The target was the putative flagellar filament outer layer-like protein of Brachyspira hyodysenteriae.

Target sequence: MFAQDAAQTGEQTTQNQGENGNNFVTEAITNYLIDDFEFANTWQASMPRDYGVVSIIRREGGPADVVAEGAENNKYILGAKVEYFRTGYPWFSVTPPRPVKIPGYTKELSVWVAGRNHNNRMSFYVYDVNGKPQAVGNEALNFMGWKNITVQIPANIRQEEFRGQVEQGISFMGIHVKVDPRDSYGKYYIYFDQLMAKTDMYLETYREEDDPLDTW

Starting minibinder sequence: MTAEEMLQKLEEVYGILARLEPGVKSGKLKRQFFYLFIFYIMIKTADNDDELRENFDEFMEAYKEFLEEMEEEARRS

Predicted starting complex, target first:
């Protein structure tokens, strides 16, 4: 249920101080729901047009881990179907109607994926703090059935900008699949559910109440 | 065209796209613009020259169509 179920991280900061409701947060790892695909029909798909056609469906289903936890509010998943016209180095992507700003400092992205055992690889596409597109991860899709795919956001993706010129953090742009040429024929199906971010809200605040004054 | 020449052309076109972005207002143009960014990443991360060339050729075709659509929408407004 927590993002930690999909991640093996030793960076868990210990218990947060129960700082009595003040706005200090020294270690605040939280899970942020980017999309639960209940409105998957609003998503769009694209691929190079000479290589095939990709289509989107919202359908009932989901991994038992997600459905059992929120059955009434987690009925639907995003499905993508690709029909290839020729072999080569195609790709396809699925994107929300607008990029989704993730509050705080994003440590991880995760999504449940129902794979079909092709040699394809998956990435998350994000906008950094300056709006520059970046790819995160290069995750194998050579499995059958549901699997939670989790990636760490590399440090070279900028999430902070000084002087408050832009809102801090990154935005989710889409899920991208790089197709292996050995599998770029026929039909291909893939499904997604429960797109999440693991965030550290510490960058949003700092302790001011006990900070010494530089008046001397 | 060599891989070096294609990468140099890619950066040239990317600079032009950055300058054109403020004029990208319609949903159709926004989708075409994002499509071009995807190719930029694919080309920059290509694992071999065949992958690079194949995606570069698709990028240049998409770029031509984007410019045509920009022109078409400018005529309508």
């Amino acid at each position: 249920m927590f993002a930690q179920d999909a991640a093996q991280t030793g960076e868990q900061t210990t218990q947060n101080q129960g700082e009595n409701g003040n706005n200090f947060v020294t270690e605040a790892i939280t899970n942020y729901l980017i999309d639960d695909f209940e409105f998957a029909n609003t998503w769009q798909a694209s691929m190079p047009r000479d290589y095939g056609v990709v289509s989107i469906i919202r359908r009932e289903g989901g991994p038992a881990d997600v459905v059992a936890e929120g059955a009434e509010n987690n009925k639907y998943i995003l499905g993508a179907k690709v029909e290839y016209f020729r072999t080569g180095y195609p790709w396809f992507s699925v994107t929300p109607p607008r990029p989704v700003k993730i509050p705080g400092y994003t440590k991880e992205l995760s999504v449940w994926v129902a794979g079909r055992n092709h040699n394809n690889r998956m990435s998350f596409y994000v906008y950094d703090v300056n709006g520059k597109p970046q790819a995160v991860g290069n995750e194998a899709l050579n499995f059958m059935g549901w699997k939670n795919i989790t990636v760490q956001i590399p440090a070279n993706i900028r999430q902070e900008e000084f002087r408050g010129q832009v809102e801090q953090g990154i935005s989710f742009m889409g899920i991208h699949v790089k197709v292996d040429p050995r599998d770029s024929y026929g039909k291909y199906y893939i499904y997604f559910d429960q797109l999440m971010a693991k965030t550290d809200m510490y960058l949003e605040t700092y302790r001011e109440e006990d900070d010494p004054l530089d008046t001397w | 065209m060599t891989a070096e020449e294609m990468l140099q052309k890619l950066e040239e076109v990317y600079g032009i796209l950055a300058r054109l972005e403020p004029g990208v207002k319609s949903g159709k143009l926004k989708r075409q613009f994002f499509y071009l960014f995807i190719f930029y990443i694919m080309i920059k991360t290509a694992d071999n020259d065949d992958e690079l060339r194949e995606n570069f050729d698709e990028f240049m075709e998409a770029y031509k169509e984007f410019l045509e659509e920009m022109e078409e929408e400018a005529r309508r407004s």

All structures and binding effects described here were predicted by a model, not measured in experiments.

Trial 1 tested D47Q/E65Q. Binder D47, in a loop, had formed a salt bridge with target K178, and E65 on helix 3 another with target R49. The variant was inferior by the score, so the starting design remained the parent. Q47 had no stable partner and Q65 only grazed R49, suggesting that at least one of the charge pairs mattered.

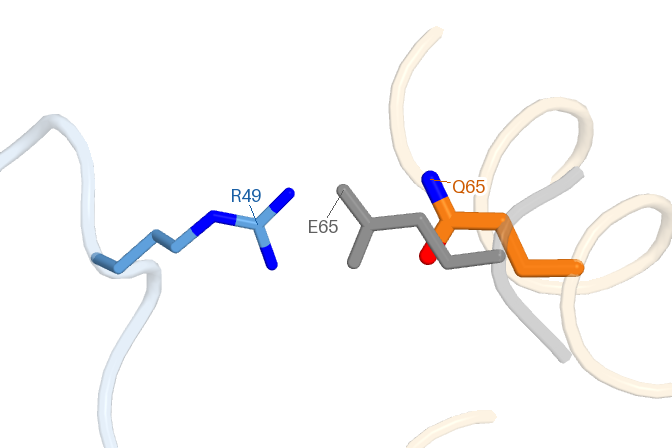
E65Q beside target R49, with the old side chain gray, the new one orange and the target blue. These views use one predicted model apiece and draw its polar contacts as dashes; a bond that most other predictions lack is treated as absent in the text.

Trial 2 introduced R31N/F34I/Y35T on helix 2. R31 had rested on target Q44 and F34 on M173, while Y35 had touched target M47 and W91 and hydrogen-bonded to the M47 backbone. The set was predicted to be advantageous and became the parent. I34 kept M173, T35 kept only W91, and N31 scarcely reached Q44. Binder N55 gained a hydrogen bond to the backbone of target Y89, but the thinner contacts at the mutated sites did not explain the gain.

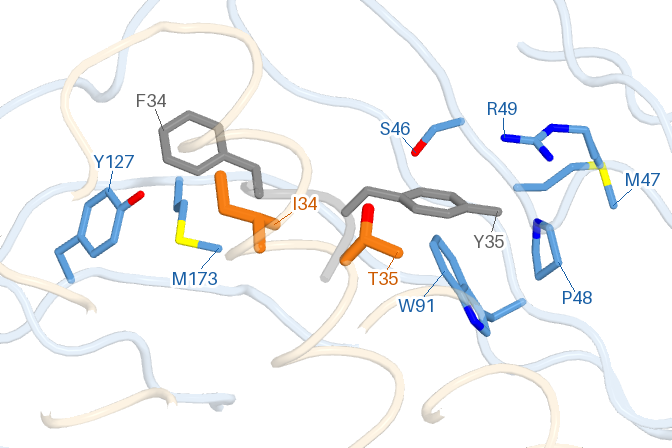
Y35T and F34I near target M47, W91 and M173.

In trial 3, T45Y/E54I replaced a helix 2 threonine hydrogen-bonded to target K178 and a helix 3 glutamate hydrogen-bonded to target Y51 and the Y89 backbone. The pair was predicted to be severely damaging. The binder could no longer be placed reliably, perhaps because tyrosine was too bulky at 45.

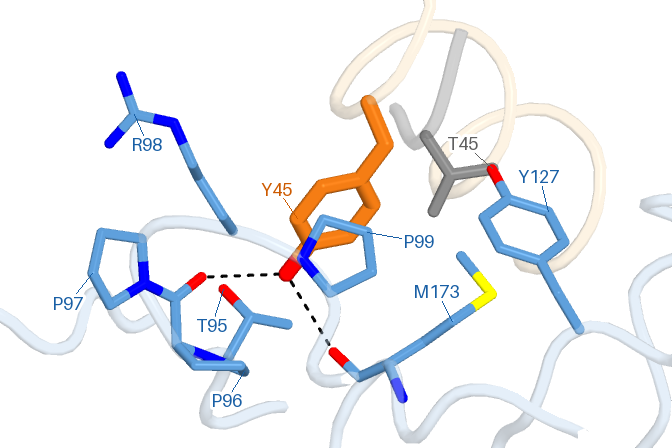
T45Y near target T95, R98 and Y127, with the old binder overlaid on the new pose.

Trial 4 combined I38F/M42L/E51Y. On helix 2, I38 had lain against target W91 and Y125, and M42 against W91 and K178. E51 on helix 3 had touched target Y89 and paired with K178. By the score, the variant was far inferior to the parent. Its binding mode was uncertain, leaving crowding at 38 and the lost charge at 51 as possible causes.

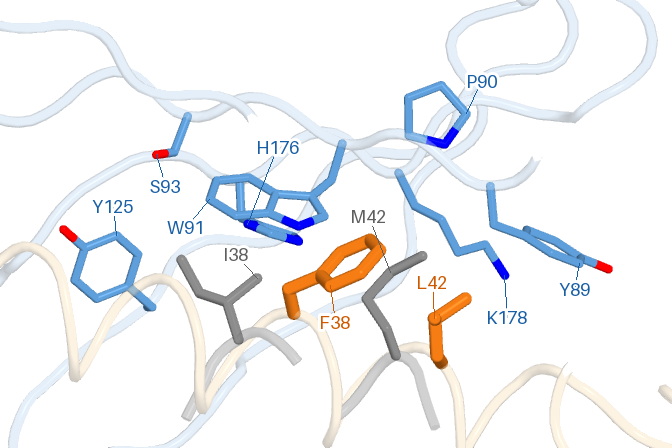
I38F and M42L among target W91, Y125 and K178.

Trial 5 made D50I/E51Y, at two helix 3 residues that had leaned on target Y89, with E51 also bridging to K178. Heavy damage was predicted, and the parent stayed. No dependable complex emerged. Sharing E51Y with trial 4 cast suspicion on that mutation, though neither trial isolated it.

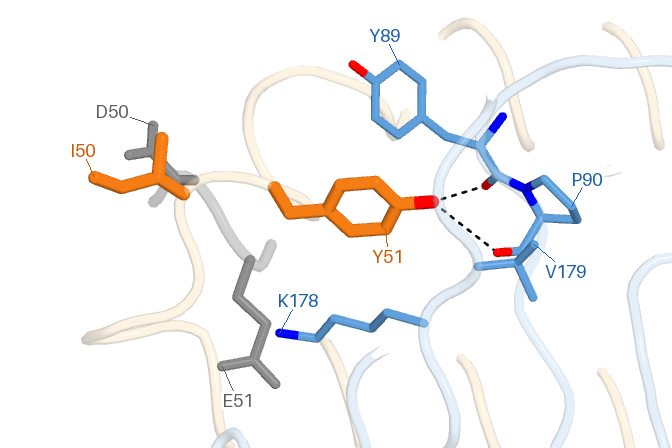
E51Y and D50I near target Y89 and K178, with the old binder overlaid on the new pose.

Trial 6 tested T35Y/E61R. T35 had touched target W91, whereas E61 on helix 3 had lacked a steady partner. Superior by the score, this variant became the parent. Y35 stayed on W91, R61 formed a salt bridge with target D50, and binder Y14 and Y40 met target P133. A positive charge near the target's aspartate plausibly helped, although the larger ring at 35 may have contributed too.

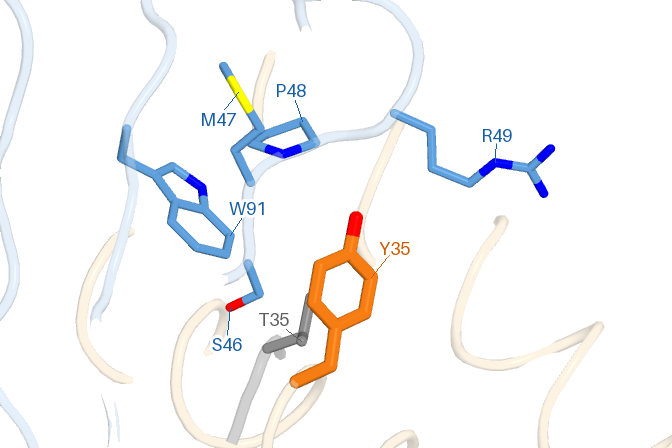
T35Y beside target S46, M47 and W91.

Trial 7 placed E54V/N55F on helix 3. Both old residues had hydrogen-bonded to the backbone of target Y89, with E54 also bonding to target Y51 and N55 to W91. The mutations were predicted to be tolerated, without displacing the parent. Both new side chains settled against Y89, so nonpolar contact may have offset the lost hydrogen bonds.

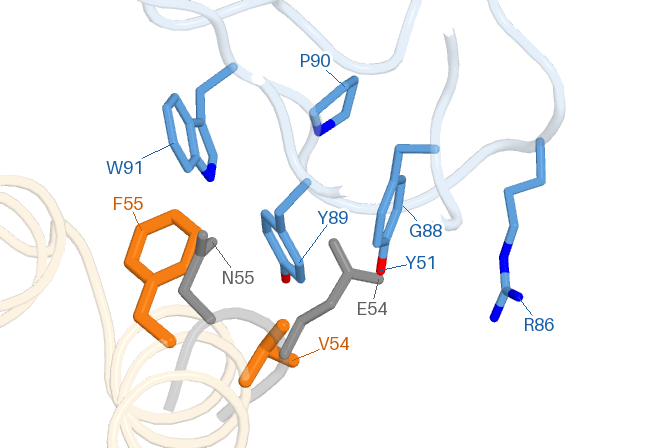
E54V and N55F near target Y51, Y89 and W91.

In trial 8 the mutations were I34L/I38T. I34 had only brushed target Y127 and M173, while I38 had spanned W91 and Y125. The result was far inferior by the score. L34 made only faint contacts, T38 kept W91 but lost Y125, and binder I41 lost target Q134 and M173. Threonine was probably too short to bridge the two aromatic rings.

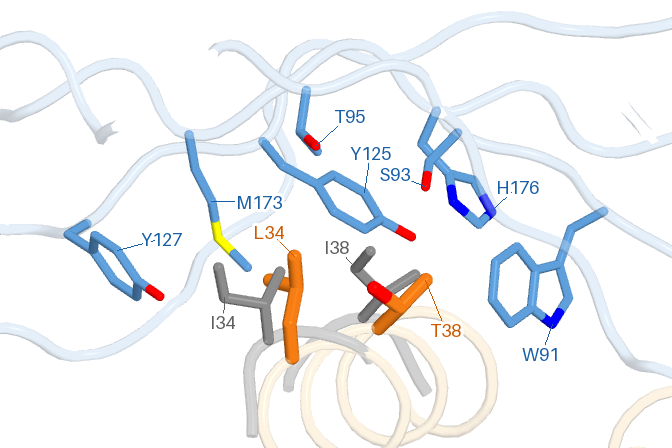
I38T and I34L among target W91, Y125 and M173.

Trial 9 introduced Y35E/D50M, where binder Y35 had contacted target W91 and binder D50 had contacted target Y89. This pair was predicted to be damaging and was dropped. Both contacts persisted, and E35 added a hydrogen bond to target S46, but binder Y14 and Y40 left target P133. That rearrangement may have outweighed the new bond.

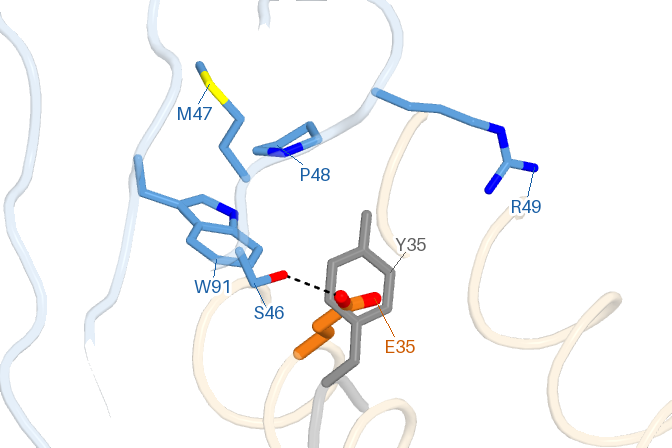
Y35E beside target S46 and W91.

Trial 10 made F37M/F39L on helix 2. F37 had sat against target Y127 and P133, and F39 against P48 and W91. The variant was superior by the score and was carried forward. M37 kept both partners and L39 kept W91, while binder I34 reached Y127 and N31 hydrogen-bonded to target Q44. Slimmer side chains may have let the helix seat better on the target's strands.

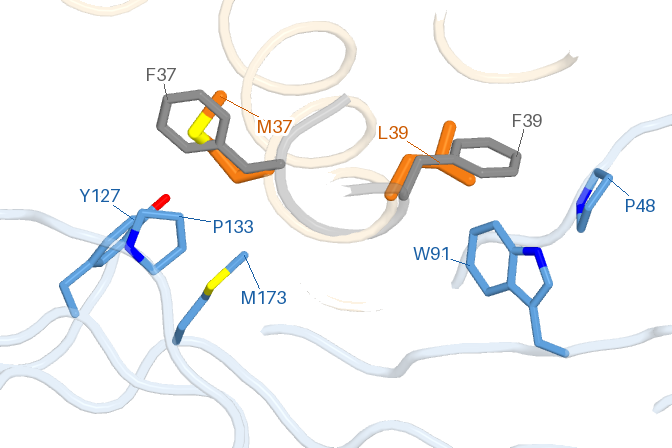
F37M and F39L near target P48, W91, Y127 and P133.

Trial 11 combined I34F/Y35M/N48F. I34 had touched target Y127, Y35 had covered S46 and W91, and loop residue N48 had skimmed target Y89. The combination was predicted to be strongly damaging. With no trustworthy placement of the binder, contacts could not show which mutation was responsible.

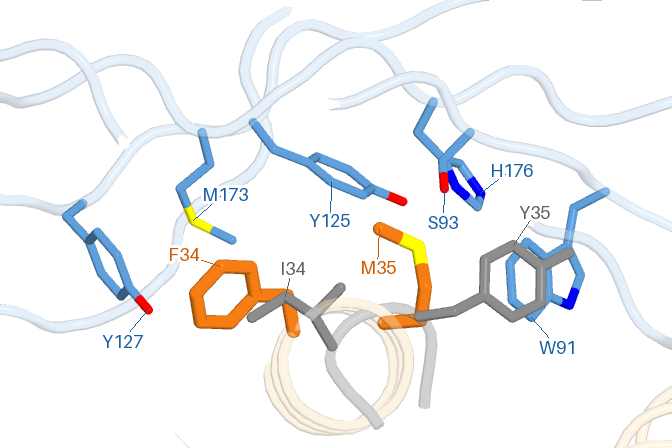
Y35M and I34F near target W91, Y127 and M173, with the old binder overlaid on the new pose.

Trial 12 tested G27E/N31R/E54Q. G27 on helix 2 had made no lasting contact, N31 had bonded to target Q44, and E54 had bonded to target Y51 and paired with R86. Slightly superior by the score, the variant became the parent. E27 stayed free and R31 lay against Q44. Q54 kept its bond to Y51 and added one to the target Y89 backbone, while binder N55 bonded to target W91. These hydrogen bonds might account for the small gain.

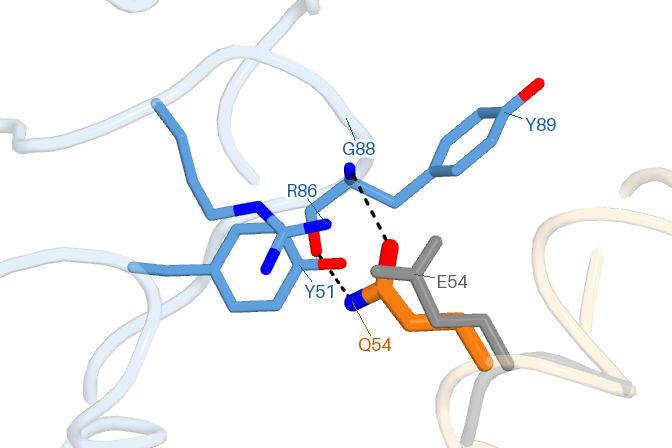
E54Q among target Y51, R86 and Y89.

In trial 13, Y14F/M42S altered a helix 1 contact with target P133 and a helix 2 contact with W91 and H176. The score was essentially unchanged, and the parent was retained. F14 still met P133, whereas S42 hardly reached the target. Apparently neither the hydroxyl at 14 nor the long side chain at 42 was essential.

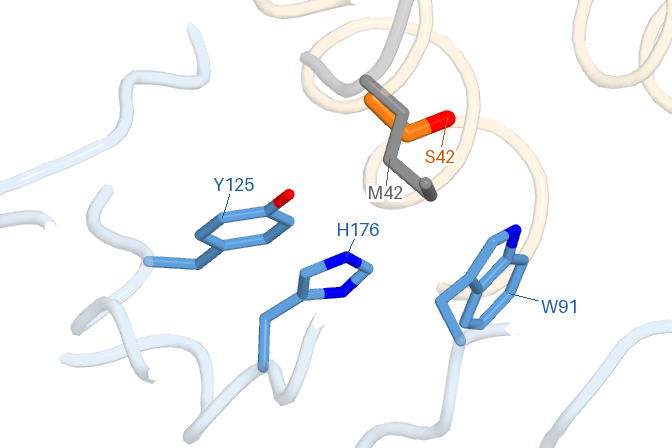
M42S near target W91, Y125 and H176.

Trial 14 introduced I34L/I38Q, where I34 had rested on target Y127 and I38 on W91 and Y125. The pair was predicted to be tolerated but did not replace the parent. L34 moved to target T95 and M173, and Q38 kept Y125 while hydrogen-bonding to target S93 and H176. This pointed to I38T as the likelier problem in trial 8, although the parents differed. Reach at 38 seemed to matter more than strict hydrophobicity.

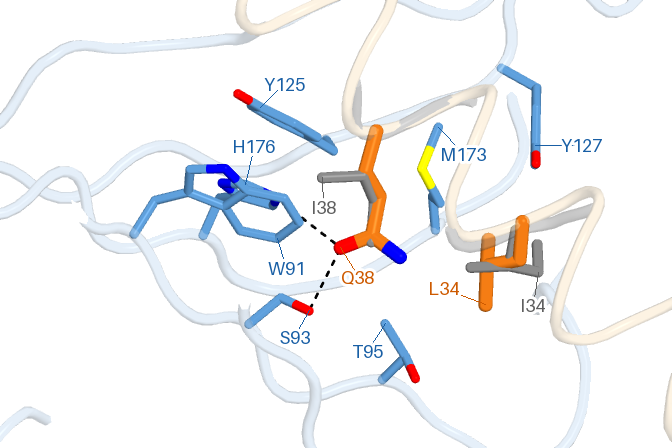
I38Q and I34L among target S93, T95, Y125, M173 and H176.

The best design was that of trial 12, far superior to the start by the score and with a confidently predicted interface. Its net mutations were G27E/F34I/F37M/F39L/E54Q/E61R.

Final sequence: MTAEEMLQKLEEVYGILARLEPGVKSEKLKRQFIYLMILYIMIKTADNDDELRQNFDEFMRAYKEFLEEMEEEARRS

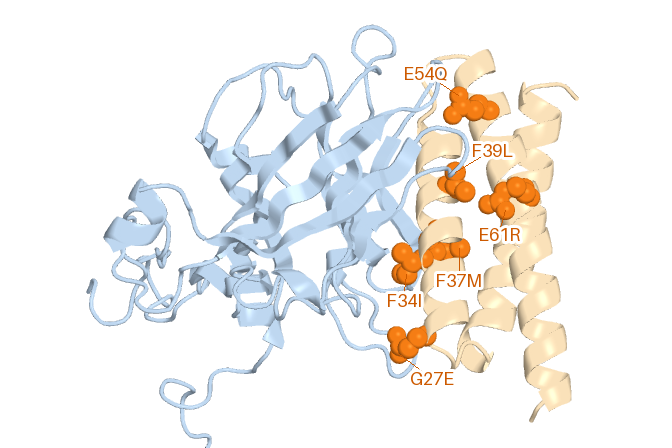
The final complex, with the target pale blue, the binder pale orange and side chains that differ from the start as orange spheres.

Overall, the predictions favored a largely nonpolar helix 2 lying across target W91, Y125, Y127, P133 and M173, with medium-sized side chains at binder positions 34, 37, 38, 39 and 41 and tyrosine at 35. Position 38 appeared to need the reach to meet Y125, which isoleucine or glutamine supplied, while 42 was more forgiving.

Around this core, they favored acidic binder residues at 47 and 51 for target K178 and at 65 for target R49, and glutamine at 54 for target Y51 and Y89, though a nonpolar pair at 54 and 55 was tolerated. Arginine at 61 accompanied a gain but ended near the like-charged target R49, leaving its role uncertain. The predictions disfavored combinations that removed those acids or binder D50, put threonine or phenylalanine at 38, put glutamate or methionine at 35, or added aromatic bulk at 45, 48 or 51.